Fitting a minibinder to a RES domain protein

The binder covers a surface of loops, helices and strands on a RES domain-containing protein from Verrucomicrobiota. This surface offers aromatic rings, hydrophobic side chains, exposed backbone and a glutamate. All structures and outcomes here are computed, so experiments might show something different.

Target sequence: MISAWRIVQSHWAERAFDGEGARLYGGRWNPVGSPVVYLADTRALAALETLVHAEGSLRHVRYVRYEVSFAKQLVETADLSGVAEVMKGCMVSPRTQAVGTAWLARGSQPVLEVRSAIIPEEPNYLLNPRHPRFDRIKIGKAEPFAFDPRLK

Starting binder, 90 residues: ETAAERLIRTFARFAAREGLEVVLDPERGTVRVRSPDGDVIRLPMVELAGKLHFNLQIYAPDDPDRERRAFRLIVRYLRRLLRRAARARQ

Backbone model:
């Protein structure tokens, strides 16, 4: 069993796993048009990934955090050999988006293991919310989360 | 036109009043940003749209100043990127 973590602003908790943000605006691993849910390997990585996107103070923002659990056999490991160079840049690349596109087109597994762009030694996970076996992924309850006030 | 493109175009009008020229290049999937000083950066459309979307969500949906507050944060972010790019050329 693998545990992974998702942090969303509490106002949007009921939409945390529909993949709509990624579908509408794209993400590092998906082009516009594909619903995808992004998870981090650890609570700390999830918090760090949220923190790098925030440009304002987080002291007054309420988040919820989810533990997401799934069996290893539901996970496909991304082939990142062709994107190692572009992973070193901070910005989103069409090459990493193509990795996600290929995974969605294969449809073999509901989860894709990729690397964190922030901590490349650690994995991140993508969920396909439209996969037939998505119902085998266990989504925990929303638990309140707030950033430590010393951070910002 | 995608939701991401619409969001960026709305932001571009705001950014112009703050002194930043924001031009969408849909063919490349990028955005070019120019400062009043002539400094230029290019970033992926997805990167800017993602930043805009994320930071709009910081504010309550019923906050009447939500868009203006979030957009000011993103102008500050772009100015930071422009300063980093300027320093890297030294």
């Amino acid at each position: 069993m693998i545990s992974a973590w998702r942090i969303v602003q509490s106002h949007w908790a009921e939409r945390a796993f529909d993949g709509e943000g990624a579908r509408l605006y794209g993400g590092r691993w998906n082009p516009v048009g594909s619903p995808v849910v992004y998870l981090a390997d650890t609570r700390a990585l999830a918090a760090l990934e949220t923190l790098v996107h925030a440009e304002g103070s987080l002291r007054h923002v309420r988040y919820v955090r989810y533990e997401v659990s799934f069996a290893k056999q539901l996970v496909e490991t991304a082939d990142l050999s062709g994107v190692a160079e572009v992973m070193k840049g901070c910005m989103v690349s069409p090459r990493t988006q193509a990795v996600g596109t290929a995974w969605l087109a294969r449809g073999s597994q509901p989860v894709l293991e990729v690397r964190s762009a922030i901590i490349p030694e650690e994995p991140n996970y993508l969920l396909n919310p439209r996969h037939p076996r998505f119902d085998r992924i266990k989504i925990g309850k929303a638990e309140p989360f707030a950033f430590d006030p010393r951070l910002k | 036109e995608t939701a991401a493109e619409r969001l960026i175009r709305t932001f571009a009008r705001f950014a112009a009043r703050e002194g930043l020229e924001v031009v969408l290049d849909p063919e490349r999937g990028t955005v070019r940003v120019r400062s009043p000083d002539g400094d230029v950066i290019r970033l992926p459309m997805v990167e800017l749209a993602g930043k805009l979307h994320f930071n709009l969500q910081i504010y309550a949906p019923d906050d009447p100043d939500r868009e203006r507050r979030a957009f000011r944060l993103i102008v500050r972010y772009l100015r930071r990127l422009l300063r980093r790019a300027a320093r890297a050329r030294q």

The binder's helix 1 lies against target L24 and Y25, helix 2 runs across the site from target V92 to W12, and helix 3 faces target E55. Every mutation is made in the binder, on the working design: the best so far, initially the starting sequence.

Q: Binder H53 in helix 2 rests on target Y25, while L73 and Y77 in helix 3 meet target E55. Would the H53F, L73M, Y77L design bind less well than the working design?

A: Yes, it is predicted to bind far less well. No reliable pose emerges, so contacts cannot show which mutation is responsible.

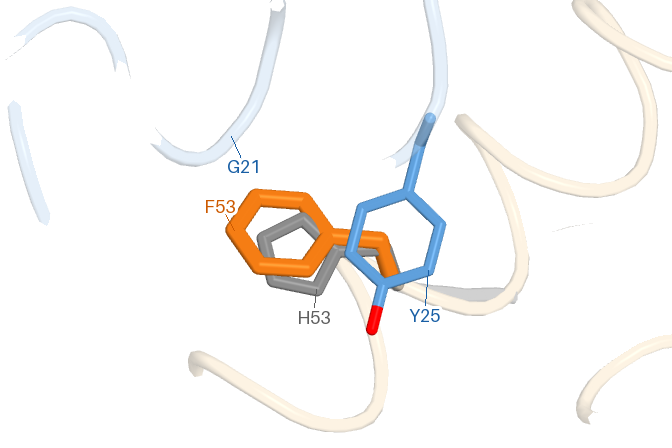
H53F, overlaid on the earlier pose near target G21 and Y25, with the old side chain gray, the new one orange and target residues blue. Here and below, any dashes link polar atoms that lie close in one sampled model; some don't hold up in repeat predictions, and the text doesn't count them.

Q: In helix 2, binder E47 touches target M91 and hydrogen-bonds to the target V92 backbone, while F54 lies against target T50, H53 and A54. How do E47L and F54P change affinity?

A: They probably lower it greatly, and the binder's placement becomes uncertain. Leucine has no polar side chain for hydrogen bonding, and proline may distort the helix.

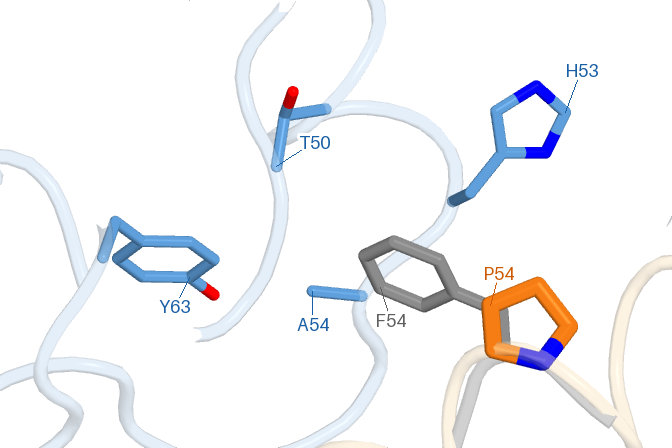
F54P beside target T50, H53, A54 and Y63.

Q: Binder A3 in helix 1 touches target L24, F54 covers target T50, H53 and A54, and R76 in helix 3 grazes target E55. True or false: A3M, F54N and R76Y would cost some binding.

A: True, predicted binding is lost. M3 adds target Y25, and Y76 makes no lasting contact. N54 hydrogen-bonds to the target H53 backbone but leaves target T50 and A54, while binder N55 loses its own bond to that backbone. The new bond may merely replace an old one.

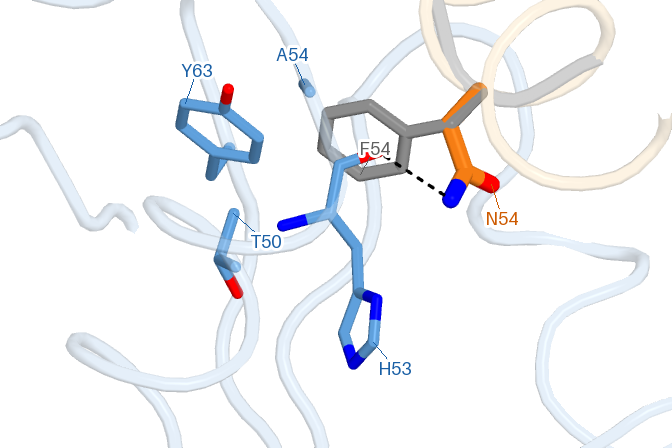
F54N beside target T50, H53, A54 and Y63.

Q: Binder P44 in strand 3 sits on target M91 and V92, and A49 in helix 2 on target Y25. Predict the consequence of P44Q and A49G for target engagement.

A: Engagement is expected to be much weaker, with no dependable pose. Both mutations add backbone freedom, which could loosen this part of the binder.

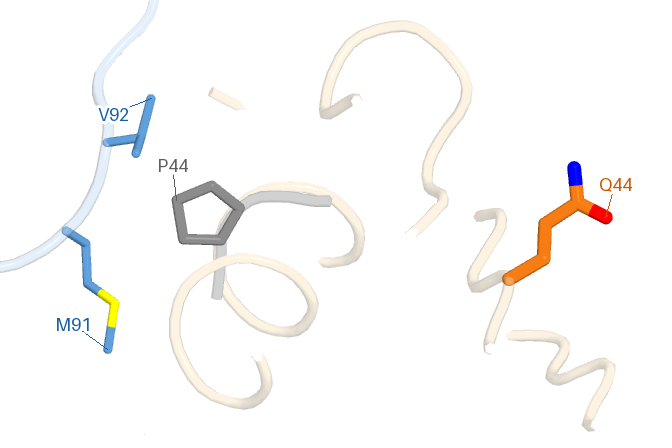
P44Q, overlaid on the earlier pose near target M91 and V92.

Q: Binder E47 meets target M91 and V92, and F54 meets target T50, H53 and A54. Briefly: E47D with F54Y, and binding?

A: Predicted binding improves, and this becomes the working design. D47 keeps the glutamate's contacts and adds packing against target V92, while Y54 preserves the ring's contacts. The shorter acid may fit more snugly, though either mutation could supply the gain.

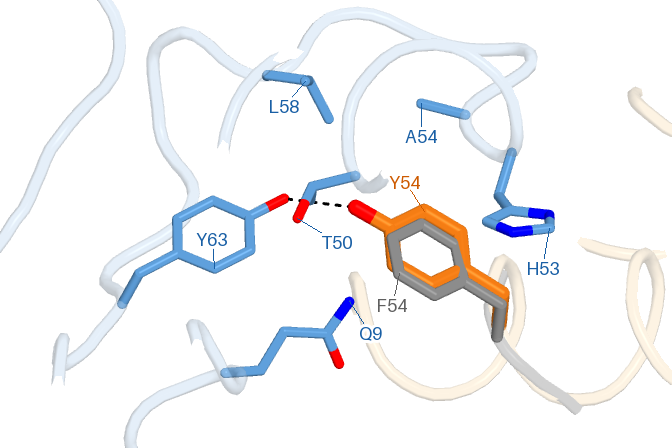
F54Y among target Q9, T50, H53, A54, L58 and Y63.

Q: Binder V46 in helix 2 nestles against target G26, G27 and V92, and Y54 against target T50, H53 and A54. Would the V46A, Y54V design bind less well than the working design?

A: Yes, modelled binding is weaker. A46 retains only target V92, and V54 only target H53. Glycines leave backbone open to close packing, and alanine is probably too short to reach it.

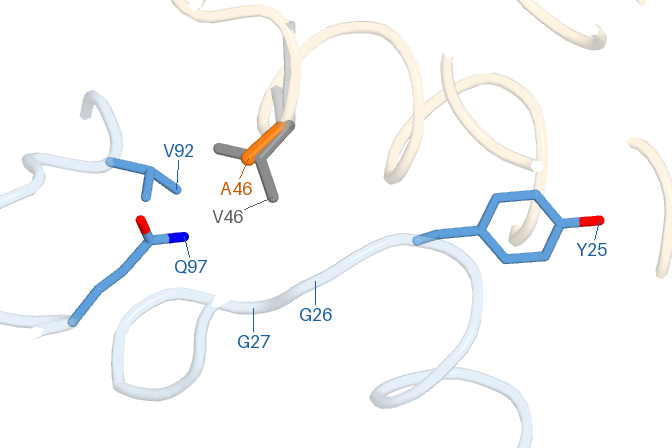
V46A near target Y25, G26, G27, V92 and Q97.

Q: Binder V46 covers target G26, G27 and V92, while Q57, further along helix 2, leans on target W12. How do V46S and Q57H change affinity?

A: They are predicted to lower it sharply. S46 only brushes the target, whereas H57 keeps target W12 and adds a backbone hydrogen bond to it. Lost hydrophobic packing at position 46 is a plausible cause, though it is not tested alone.

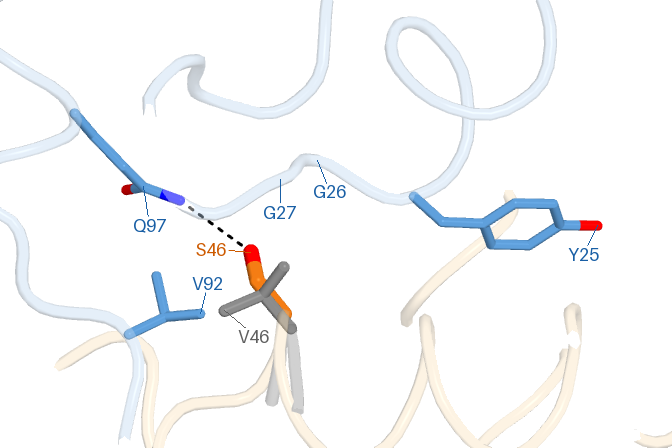
V46S near target Y25, G26, G27, V92 and Q97.

Q: Binder H53 contacts target Y25, and Y77 contacts target E55. True or false: H53M and Y77R would cost some binding.

A: True, the computed loss is large, and the pose is unresolved. Arginine near glutamate looks attractive, but charge may not compensate for removing two rings.

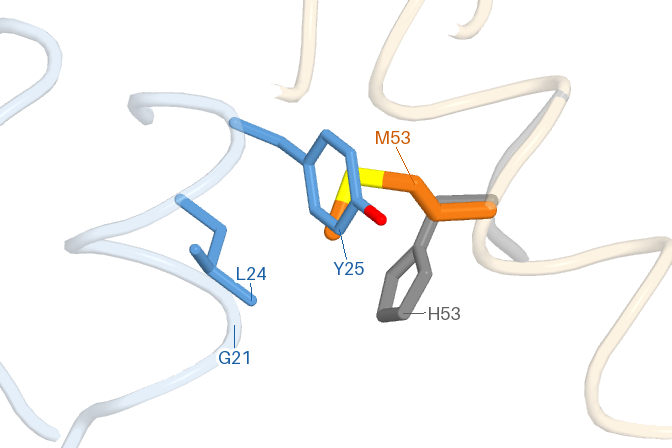
H53M, overlaid on the earlier pose near target G21, L24 and Y25.

Q: Binder Y54 lies on target T50, H53 and A54, and Q57 on target W12. Predict the consequence of Y54S and Q57V for engagement.

A: Little or no change is predicted, so the working design stays. S54 hardly reaches the target, but V57 packs against target Q9 and W12 and makes a backbone hydrogen bond to the latter. A gain at 57 may offset a loss at 54.

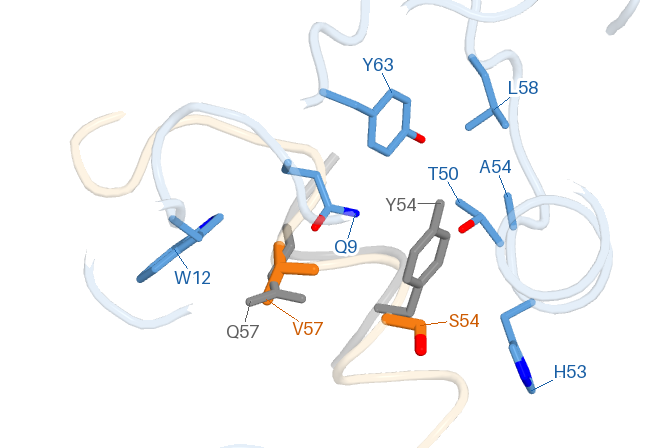
Q57V and Y54S with target Q9, W12, T50, H53 and A54.

Q: Binder Q57 touches target W12, while in helix 3, I74 skims target E55 and Y77 presses against it. Would the Q57S, I74H, Y77S design be preferred for engaging the target?

A: No, the working design is expected to bind far better. The new design cannot be placed reliably, perhaps because the serines remove packing from two helices at once.

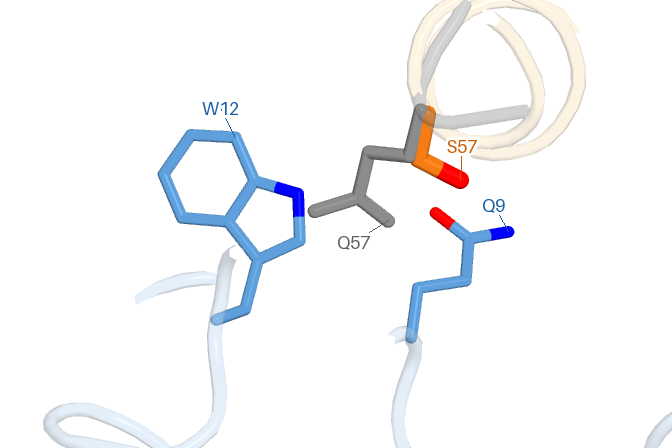
Q57S, overlaid on the earlier pose near target Q9 and W12.

Q: Binder P44 rests on target M91, and V46 on target G26, G27 and V92. Would the P44A, V46Y design bind less well than the working design?

A: Yes, far less well in the prediction, which settles on no clear pose. Tyrosine may be too bulky against the glycines, and losing the rigid proline could also matter.

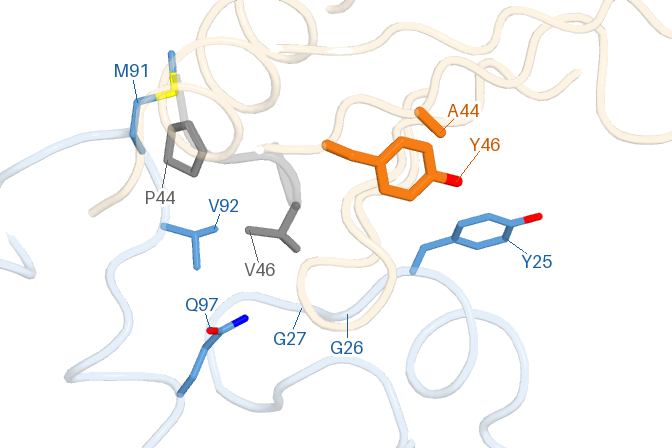
V46Y and P44A, overlaid on the earlier pose near target G26, G27, M91 and V92.

Q: Binder L7 in helix 1 meets target Y25, Y54 meets target T50, H53 and A54, and L73 meets target E55 and G56. How do L7I, Y54N and L73S change affinity?

A: Predicted affinity falls steeply. Three packing sites change together, and without a trustworthy pose the cause remains open.

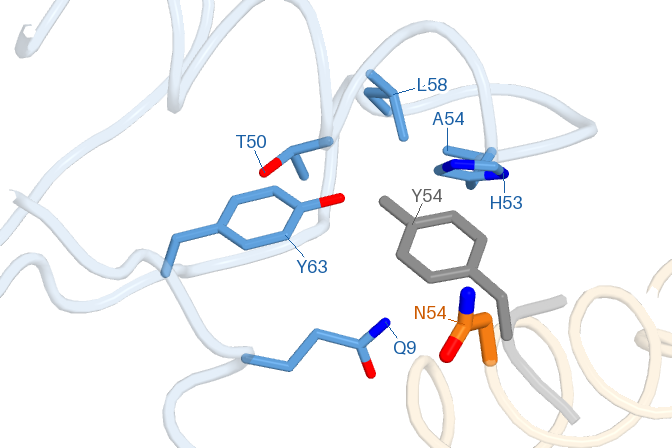
Y54N among target Q9, T50, H53, A54, L58 and Y63.

Q: Binder N55 in helix 2 hydrogen-bonds to the backbone of target H53 and E55, and A60 in the following loop grazes target H11. True or false: N55V and A60P would cost some binding.

A: True, much of the modelled binding is lost, along with any definite pose. Valine's side chain cannot make those hydrogen bonds, and proline might redirect the loop.

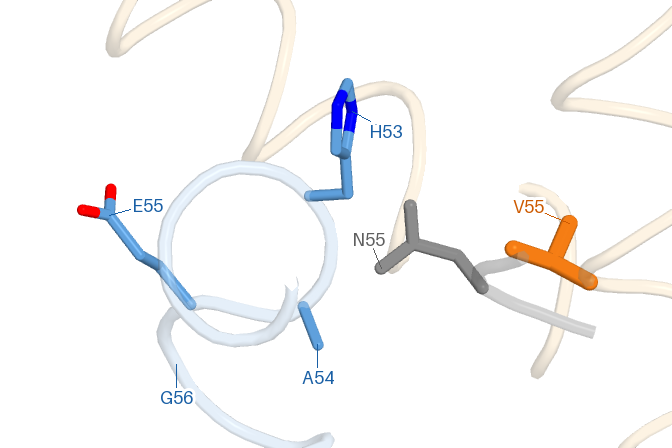
N55V beside target H53, A54, E55 and G56.

Q: At the end of helix 2, binder Q57 touches target W12, and I58 lightly brushes target Q9, S57, L58 and V61. Predict the consequence of Q57M and I58D for engagement.

A: Stronger engagement is predicted, and both mutations join the working design. M57 packs against target Q9 and W12, with a backbone hydrogen bond to the latter. D58 hydrogen-bonds to target Q9 and touches target V61. Binder Y54 also picks up target Q9, although P61 leaves target H11. The pair probably helps by gathering contacts around that glutamine.

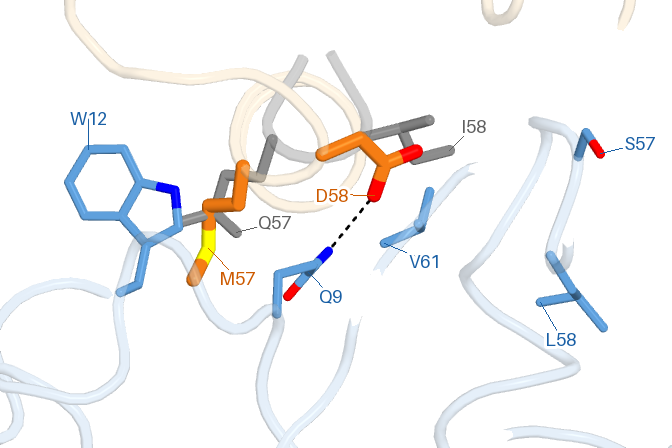
I58D and Q57M with target Q9, W12, S57, L58 and V61.

Q: Binder G29 in strand 2 has no stable target contact, Y54 meets target Q9, H53 and A54, and L73 meets target E55 and G56. Briefly: G29Q, Y54H and L73A, and binding?

A: Computed binding improves, and all three are kept. H54 retains the backbone hydrogen bond to target Q9, adds one from its side chain and still touches target H53. A73 keeps only target E55, and Q29 stays out of the interface. Binder N55 gains a bond to the target G56 backbone, while K51 trades its bond to target H53 for packing. Smaller side chains may let the helices settle closer, but no mutation can be credited alone.

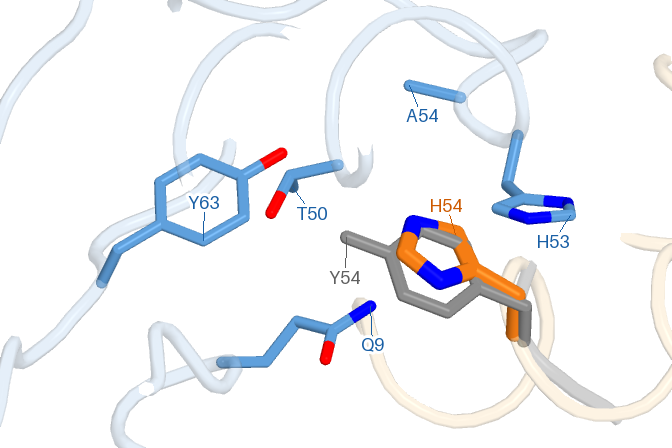
Y54H beside target Q9, T50, H53, A54 and Y63.

This working design is the best overall, with a confidently modelled interface and far better predicted binding than the start. It differs from the start by G29Q, E47D, F54H, Q57M, I58D and L73A.

Final binder: ETAAERLIRTFARFAAREGLEVVLDPERQTVRVRSPDGDVIRLPMVDLAGKLHHNLMDYAPDDPDRERRAFRAIVRYLRRLLRRAARARQ

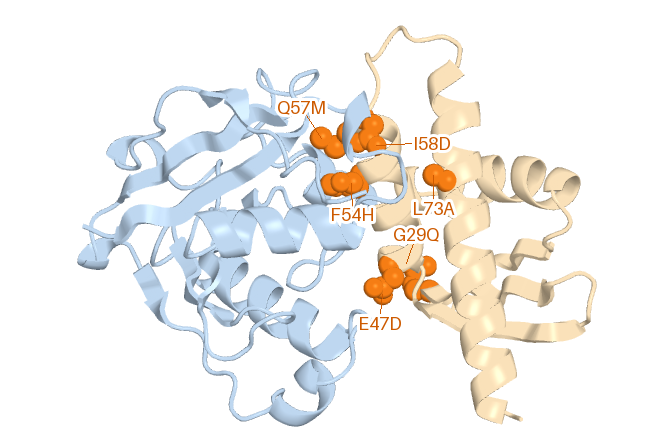
The final complex, with the target pale blue, the binder pale orange and side chains that differ from the start as orange spheres.

The predictions favor an interface carried by helix 2, although each preference is inferred from mutations made in groups. They favor a compact hydrophobic valine at 46 against target G26 and G27, a short acid at 47 beside target V92, and asparagine at 55 to bond with exposed backbone. Around target Q9 and W12, they favor a hydrogen-bonding ring at 54, a hydrophobic side chain such as methionine at 57, and an acceptor such as aspartate at 58.

On the flanks, the favored designs keep binder P44 on target M91, binder L7 and H53 on target Y25, and binder Y77 on target E55, while position 73 can be as small as alanine. Binder K51 and R80 form salt bridges with target E55, though neither is varied. The predictions argue against shrinking or greatly enlarging position 46, putting proline in helix 2, replacing binder H53 or Y77, and removing the ring at 54 without a compensating contact nearby.